The target was sulfide dehydrogenase from Candidatus Pelagibacterales: MKKNNFFYSLIVISILSFIPVKADQKFDLGKDLFLNKGNCAMCHMLADAQSSGMIGPNLNELRPDKMIIENVVKNGIGVMPAFEGMLSSEEIEAVAHYVSIAANN

The starting binder was an antibody Fv, its heavy (H:) and light (L:) chains each numbered sequentially: VH: QVQLVQSGAEVKKPGSSVKVSCKASGGSFNNYVNHWVRQAPGQGLEYLGYIMPVFGYTNYNEKFKGRVTITADKSTSTAYMELSSLRSEDTAVYYCARGNLNSNYNAMDYWGQGTMVTVSS VL: DVVMTQSPLSLPVTLGQPASISCRSSQSLLDSFGQIYLYWFQQRPGQSPRRLIYKASNRDSGVPDRFSGSGSGTDFTLKISRVEAEDVGVYYCMQGYELPFTFGQGTKLEIK

Every structure and binding change here was predicted by computer, not observed in an experiment.

## Trial 1

The first swaps were H:asparagine 102 to isoleucine and L:tyrosine 97 to histidine. The asparagine had shared a backbone hydrogen bond with target Met54; the tyrosine had done likewise with target Gly78 while resting against Ile77. This form was predicted to perform worse than the starting design, which remained the incumbent. No reliable bound structure emerged, and neither swap could be blamed alone.

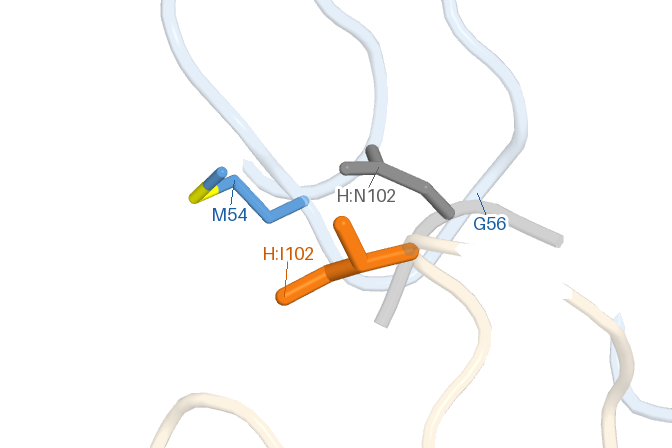
H:asparagine 102 to isoleucine, with the old side chain gray, the new one orange, and target Met54 and Gly56 blue. These views use one predicted model apiece and draw its polar contacts as dashes; a bond that most other predictions lack is treated as absent in the text.

## Trial 2

Next came H:valine 54 to isoleucine, at a contact with target Met42. Modelled binding became neither tighter nor weaker. The isoleucine found no lasting partner, suggesting that this contact was dispensable.

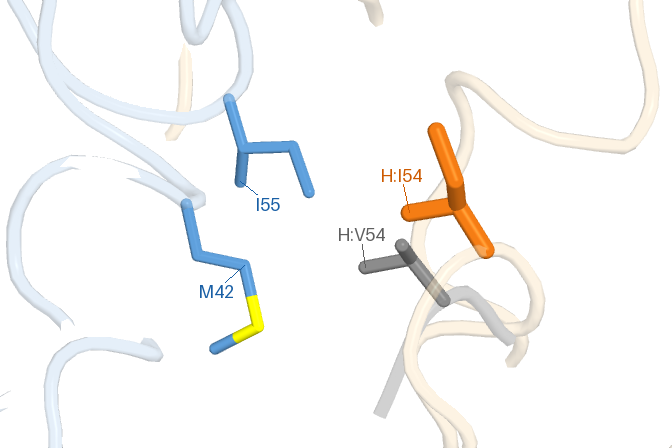
H:valine 54 to isoleucine, with target Met42 and Ile55.

## Trial 3

L:tyrosine 37 to lysine and L:phenylalanine 101 to histidine replaced one ring lying against target Ile77 and another against Gly78 and Val79. The pair weakened the predicted interaction. The variant could not be placed confidently, but polar side chains probably suited this greasy patch poorly.

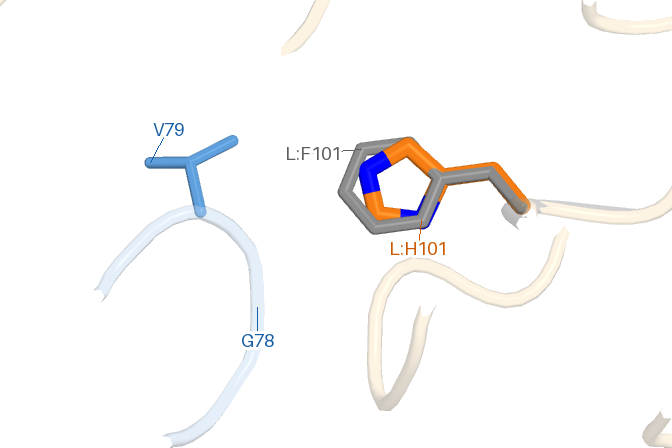
L:phenylalanine 101 to histidine, overlaid on the earlier pose, with target Gly78 and Val79.

## Trial 4

L:glycine 96 to tyrosine came with L:phenylalanine 101 to serine. The glycine had grazed target Gly78, while the phenylalanine had covered Gly78 and Val79. In the prediction, this form fell behind the incumbent. Its pose was uncertain; crowding from the tyrosine, loss of the phenylalanine ring, or both could have been responsible.

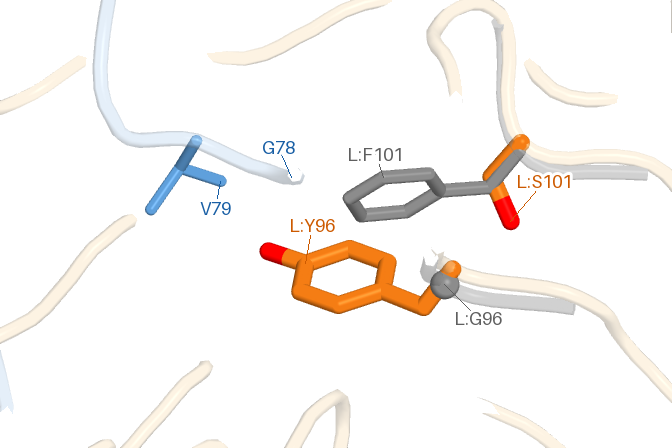
L:glycine 96 to tyrosine and L:phenylalanine 101 to serine, with target Gly78 and Val79.

## Trial 5

H:phenylalanine 55 to proline was paired with L:tyrosine 97 to leucine. The phenylalanine had leaned on target Met42 and Cys43, and the tyrosine had engaged Ile77 and Gly78. With both introduced, the antibody became a tighter predicted binder and the new incumbent. Proline kept the Met42 contact, perhaps while stiffening its loop. Leucine preserved both the Ile77 packing and the Gly78 backbone bond, so neither required a ring.

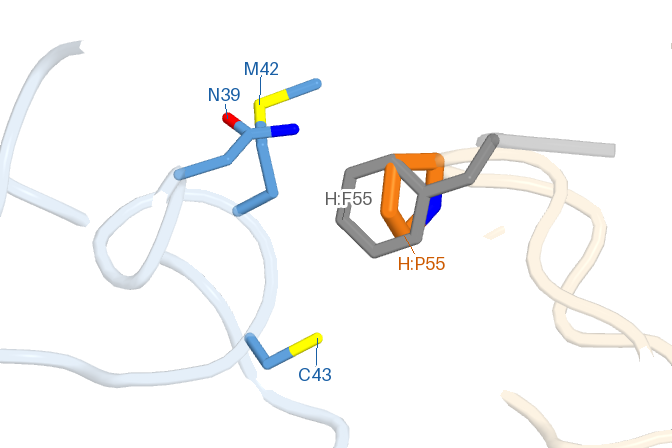
H:phenylalanine 55 to proline, with target Asn39, Met42 and Cys43.

## Trial 6

H:asparagine 31 to serine shortened a CDR-H1 residue that had brushed target Met54 and Ile55. It left the computed interaction about where it was. Serine only skimmed Ile55, as befitted a seemingly peripheral position.

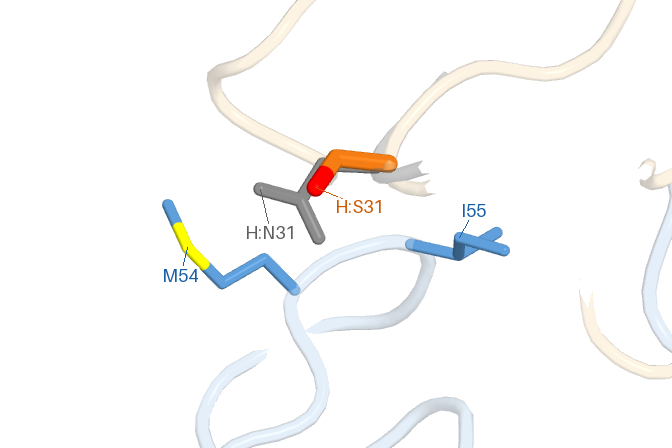
H:asparagine 31 to serine, with target Met54 and Ile55.

## Trial 7

H:asparagine 102 to aspartate put a charge where CDR-H3 had bonded to the backbone of target Met54. This form was predicted to perform on a par with the incumbent. Aspartate held no persistent contact, so that bond was probably not essential.

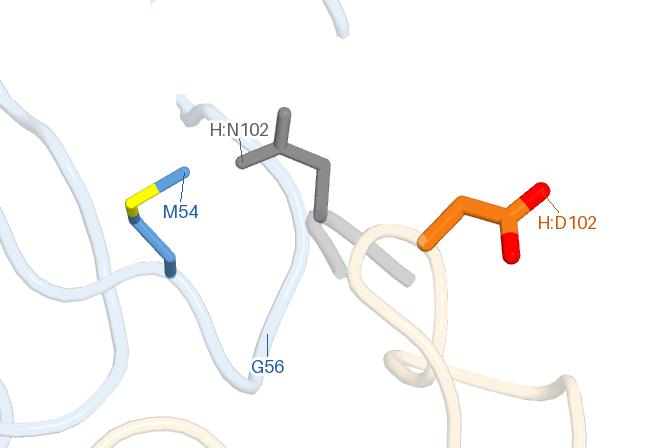
H:asparagine 102 to aspartate, with target Met54 and Gly56.

## Trial 8

H:proline 55 to phenylalanine restored the original residue at the contact with target Met42, leaving L:Leu97 in place. Once it was introduced, modelled binding weakened. No dependable pose emerged, but the comparison isolated proline's contribution, which plausibly came from shaping CDR-H2.

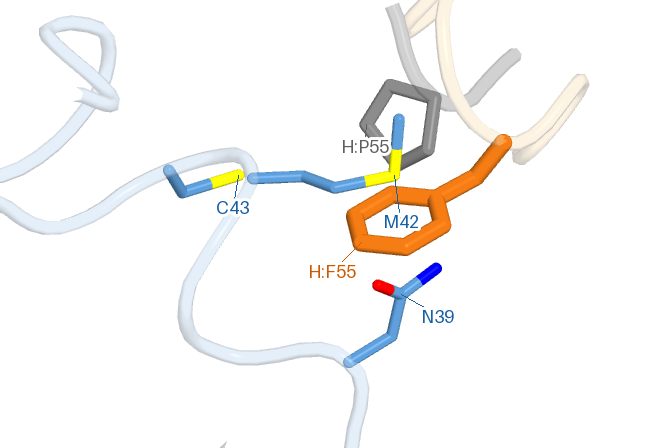
H:proline 55 to phenylalanine, with target Asn39, Met42 and Cys43.

## Trial 9

H:tyrosine 57 to glutamate removed a CDR-H2 ring that had rested on target Pro81. It greatly weakened the predicted interaction. The complex could not be modelled with confidence. Aromatic faces pair well with proline rings, and a water-loving carboxylate was presumably a poor substitute.

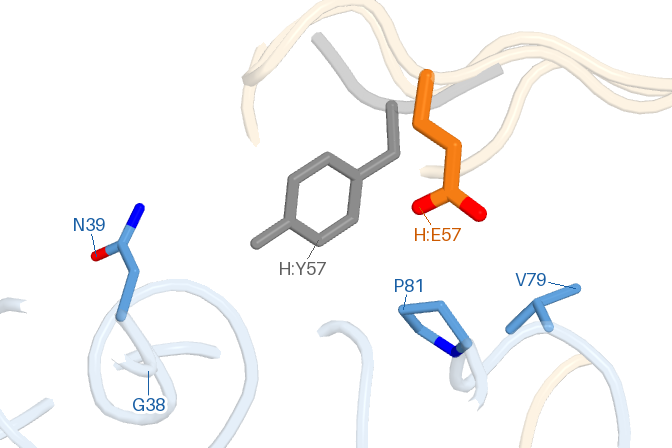
H:tyrosine 57 to glutamate, with target Gly38, Asn39, Val79 and Pro81.

## Trial 10

L:serine 32 to proline changed a CDR-L1 residue sitting against target Ile68. This form was predicted to outperform the incumbent and replaced it. Proline met the same Ile68, perhaps offering it a more hydrophobic surface on a steadier loop.

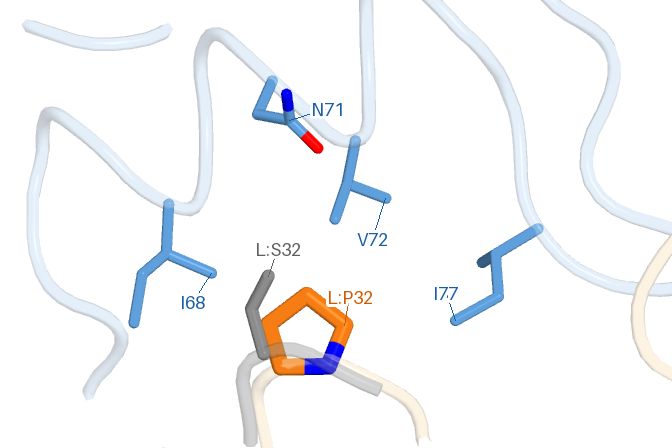
L:serine 32 to proline, with target Ile68, Asn71, Val72 and Ile77.

## Trial 11

H:methionine 108 to leucine altered a CDR-H3 residue with no regular target partner. Expected binding became neither tighter nor weaker. Leucine also stayed off the target, apparently an even exchange of hydrophobic side chains.

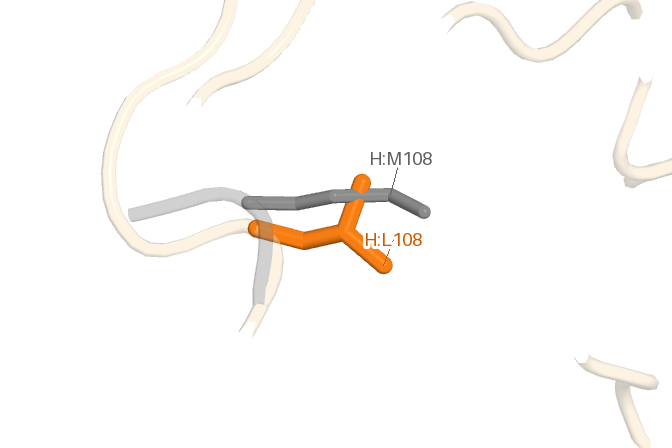
H:methionine 108 to leucine, with no target residue near enough to draw.

## Trial 12

H:methionine 52 to glutamate replaced a CDR-H2 side chain nestled against target Ile55 and Val79. The swap sharply weakened the computed interaction. There was no trustworthy pose to inspect, but burying a charge against those hydrocarbon side chains was the likely cost.

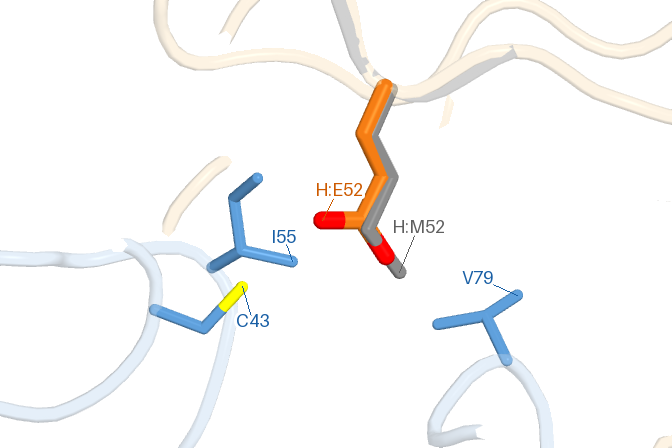
H:methionine 52 to glutamate, overlaid on the earlier pose, with target Cys43, Ile55 and Val79.

## Trial 13

H:tyrosine 105 to phenylalanine took the hydroxyl off a CDR-H3 ring touching target Pro57. In the prediction, this form roughly matched the incumbent. Phenylalanine made no consistent contact, hinting that the Pro57 packing contributed little.

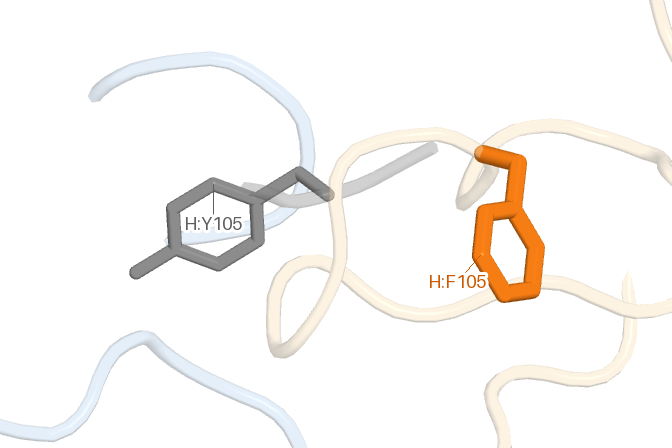
H:tyrosine 105 to phenylalanine, with the old binder overlaid on the new pose and no target residue near enough to draw.

## Trial 14

H:valine 33 to isoleucine enlarged a CDR-H1 contact with target Val79. With it in place, predicted affinity hardly moved. Isoleucine reached target Ile55 as well as Val79, but touching more did not earn it a place.

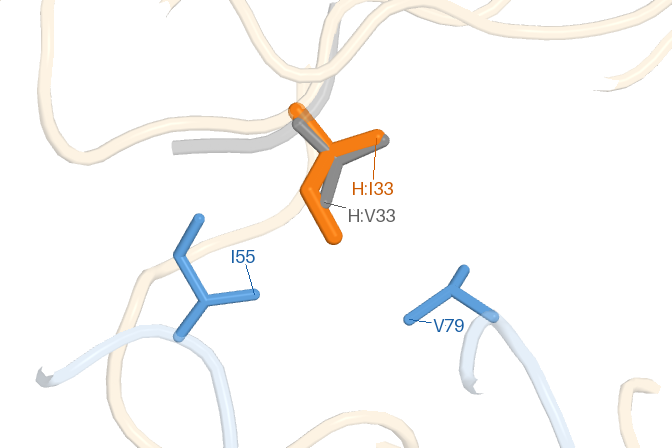
H:valine 33 to isoleucine, with target Ile55 and Val79.

## Trial 15

H:tyrosine 105 to glutamine removed the ring on target Pro57 altogether. The modelled interaction stayed about as strong. Glutamine settled on no target residue, further evidence that the ring was optional.

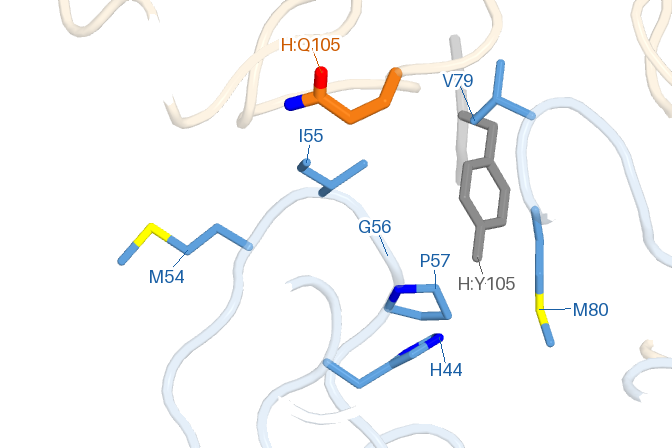
H:tyrosine 105 to glutamine, with target residues including Ile55, Gly56 and Pro57.

## Trial 16

H:tyrosine 105 to tryptophan put a bigger ring at that same contact with target Pro57. This form was predicted to perform level with the incumbent. Tryptophan retained the contact, but its extra surface apparently added nothing.

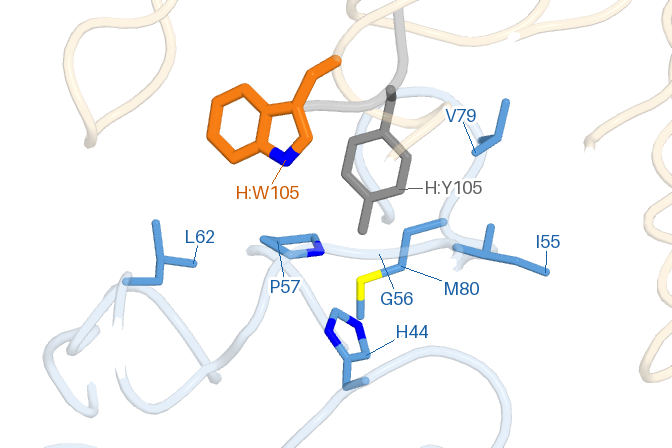
H:tyrosine 105 to tryptophan, with target residues including His44, Pro57 and Leu62.

## Trial 17

H:proline 55 to tyrosine arrived with H:asparagine 104 to serine. The proline had touched target Met42; the asparagine had lacked a stable partner. With both introduced, computed binding was about the same, and the incumbent stayed. Tyrosine still met Met42, and serine gained a backbone hydrogen bond with target Ile55. That bond may have offset the loss of proline, or tyrosine may simply have been tolerated.

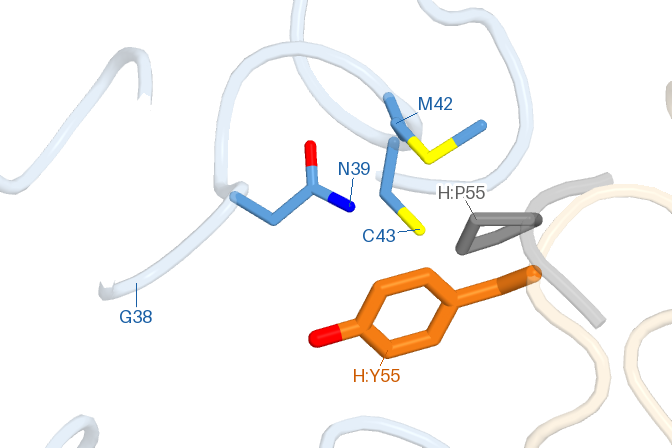
H:proline 55 to tyrosine, with target Gly38, Asn39, Met42 and Cys43.

## Trial 18

H:aspartate 109 to alanine removed a charge at the base of CDR-H3 that had made no sustained target contact. It strengthened the predicted interaction and was kept. Alanine stayed off the target too, but H:Ser103 and H:Asn104 gained backbone hydrogen bonds with target Ile55, and H:Asn104 also bonded to the backbone of target Val79. The swap probably let the loop settle differently.

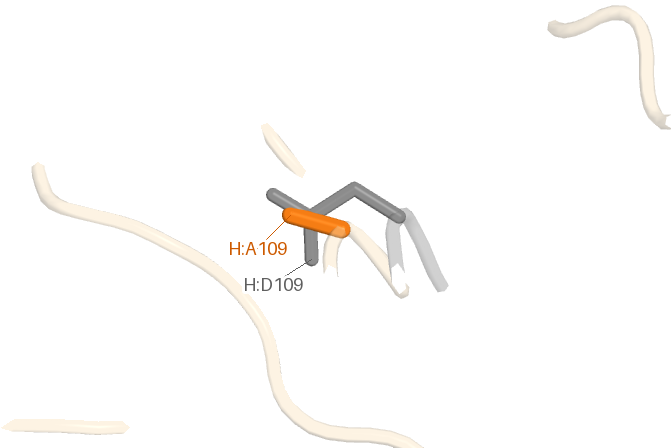
H:aspartate 109 to alanine, with no target residue near enough to draw.

## What the predictions favored

The best design combined H:phenylalanine 55 to proline, L:tyrosine 97 to leucine, L:serine 32 to proline and H:aspartate 109 to alanine. Its predicted binding was far better than the starting design's, although confidence in the interface was only moderate.

Its sequence was: VH: QVQLVQSGAEVKKPGSSVKVSCKASGGSFNNYVNHWVRQAPGQGLEYLGYIMPVPGYTNYNEKFKGRVTITADKSTSTAYMELSSLRSEDTAVYYCARGNLNSNYNAMAYWGQGTMVTVSS VL: DVVMTQSPLSLPVTLGQPASISCRSSQSLLDPFGQIYLYWFQQRPGQSPRRLIYKASNRDSGVPDRFSGSGSGTDFTLKISRVEAEDVGVYYCMQGLELPFTFGQGTKLEIK

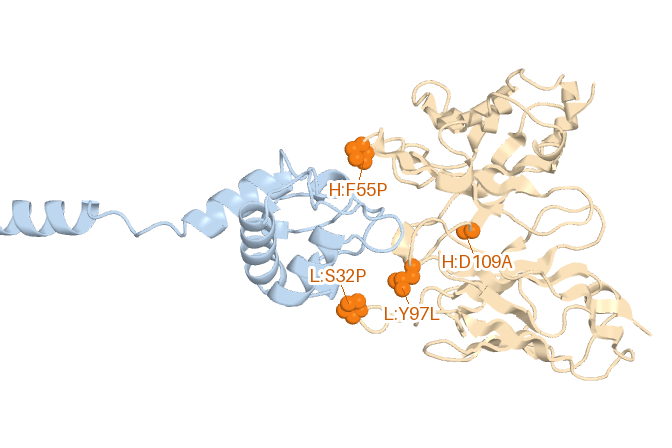
The final complex, with the target pale blue, the binder pale orange, and side chains differing from the start as orange spheres.

So what did this target want? The predictions favored hydrophobic cover for its loop from Ile77 to Pro81. The clearest cases were nonpolar H:Met52 against target Ile55 and Val79, and aromatic H:Tyr57 against Pro81. H:Val33, H:Tyr50 and L:Phe101 also gathered around target Val79, while L:Tyr37 and L:Leu97 met Ile77, though leucine's own benefit was never isolated. L:Phe33, never varied, covered target Leu62, Pro64 and Ile68.

Against the target's helices, the predictions favored compact, rigid residues: H:Pro55 at Met42 and L:Pro32 at Ile68. In CDR-H3 they favored small, neutral H:Ala109, accompanied by hydrogen bonds from the loop to the target's backbone. H:Tyr105 tolerated varied replacements, and slightly more bulk at H:Val33 or H:Val54 brought no gain.

Above all, the predictions argued against glutamate in place of H:Met52 or H:Tyr57. They also cautioned against polar replacements for L:Phe101, though that evidence came only from paired swaps.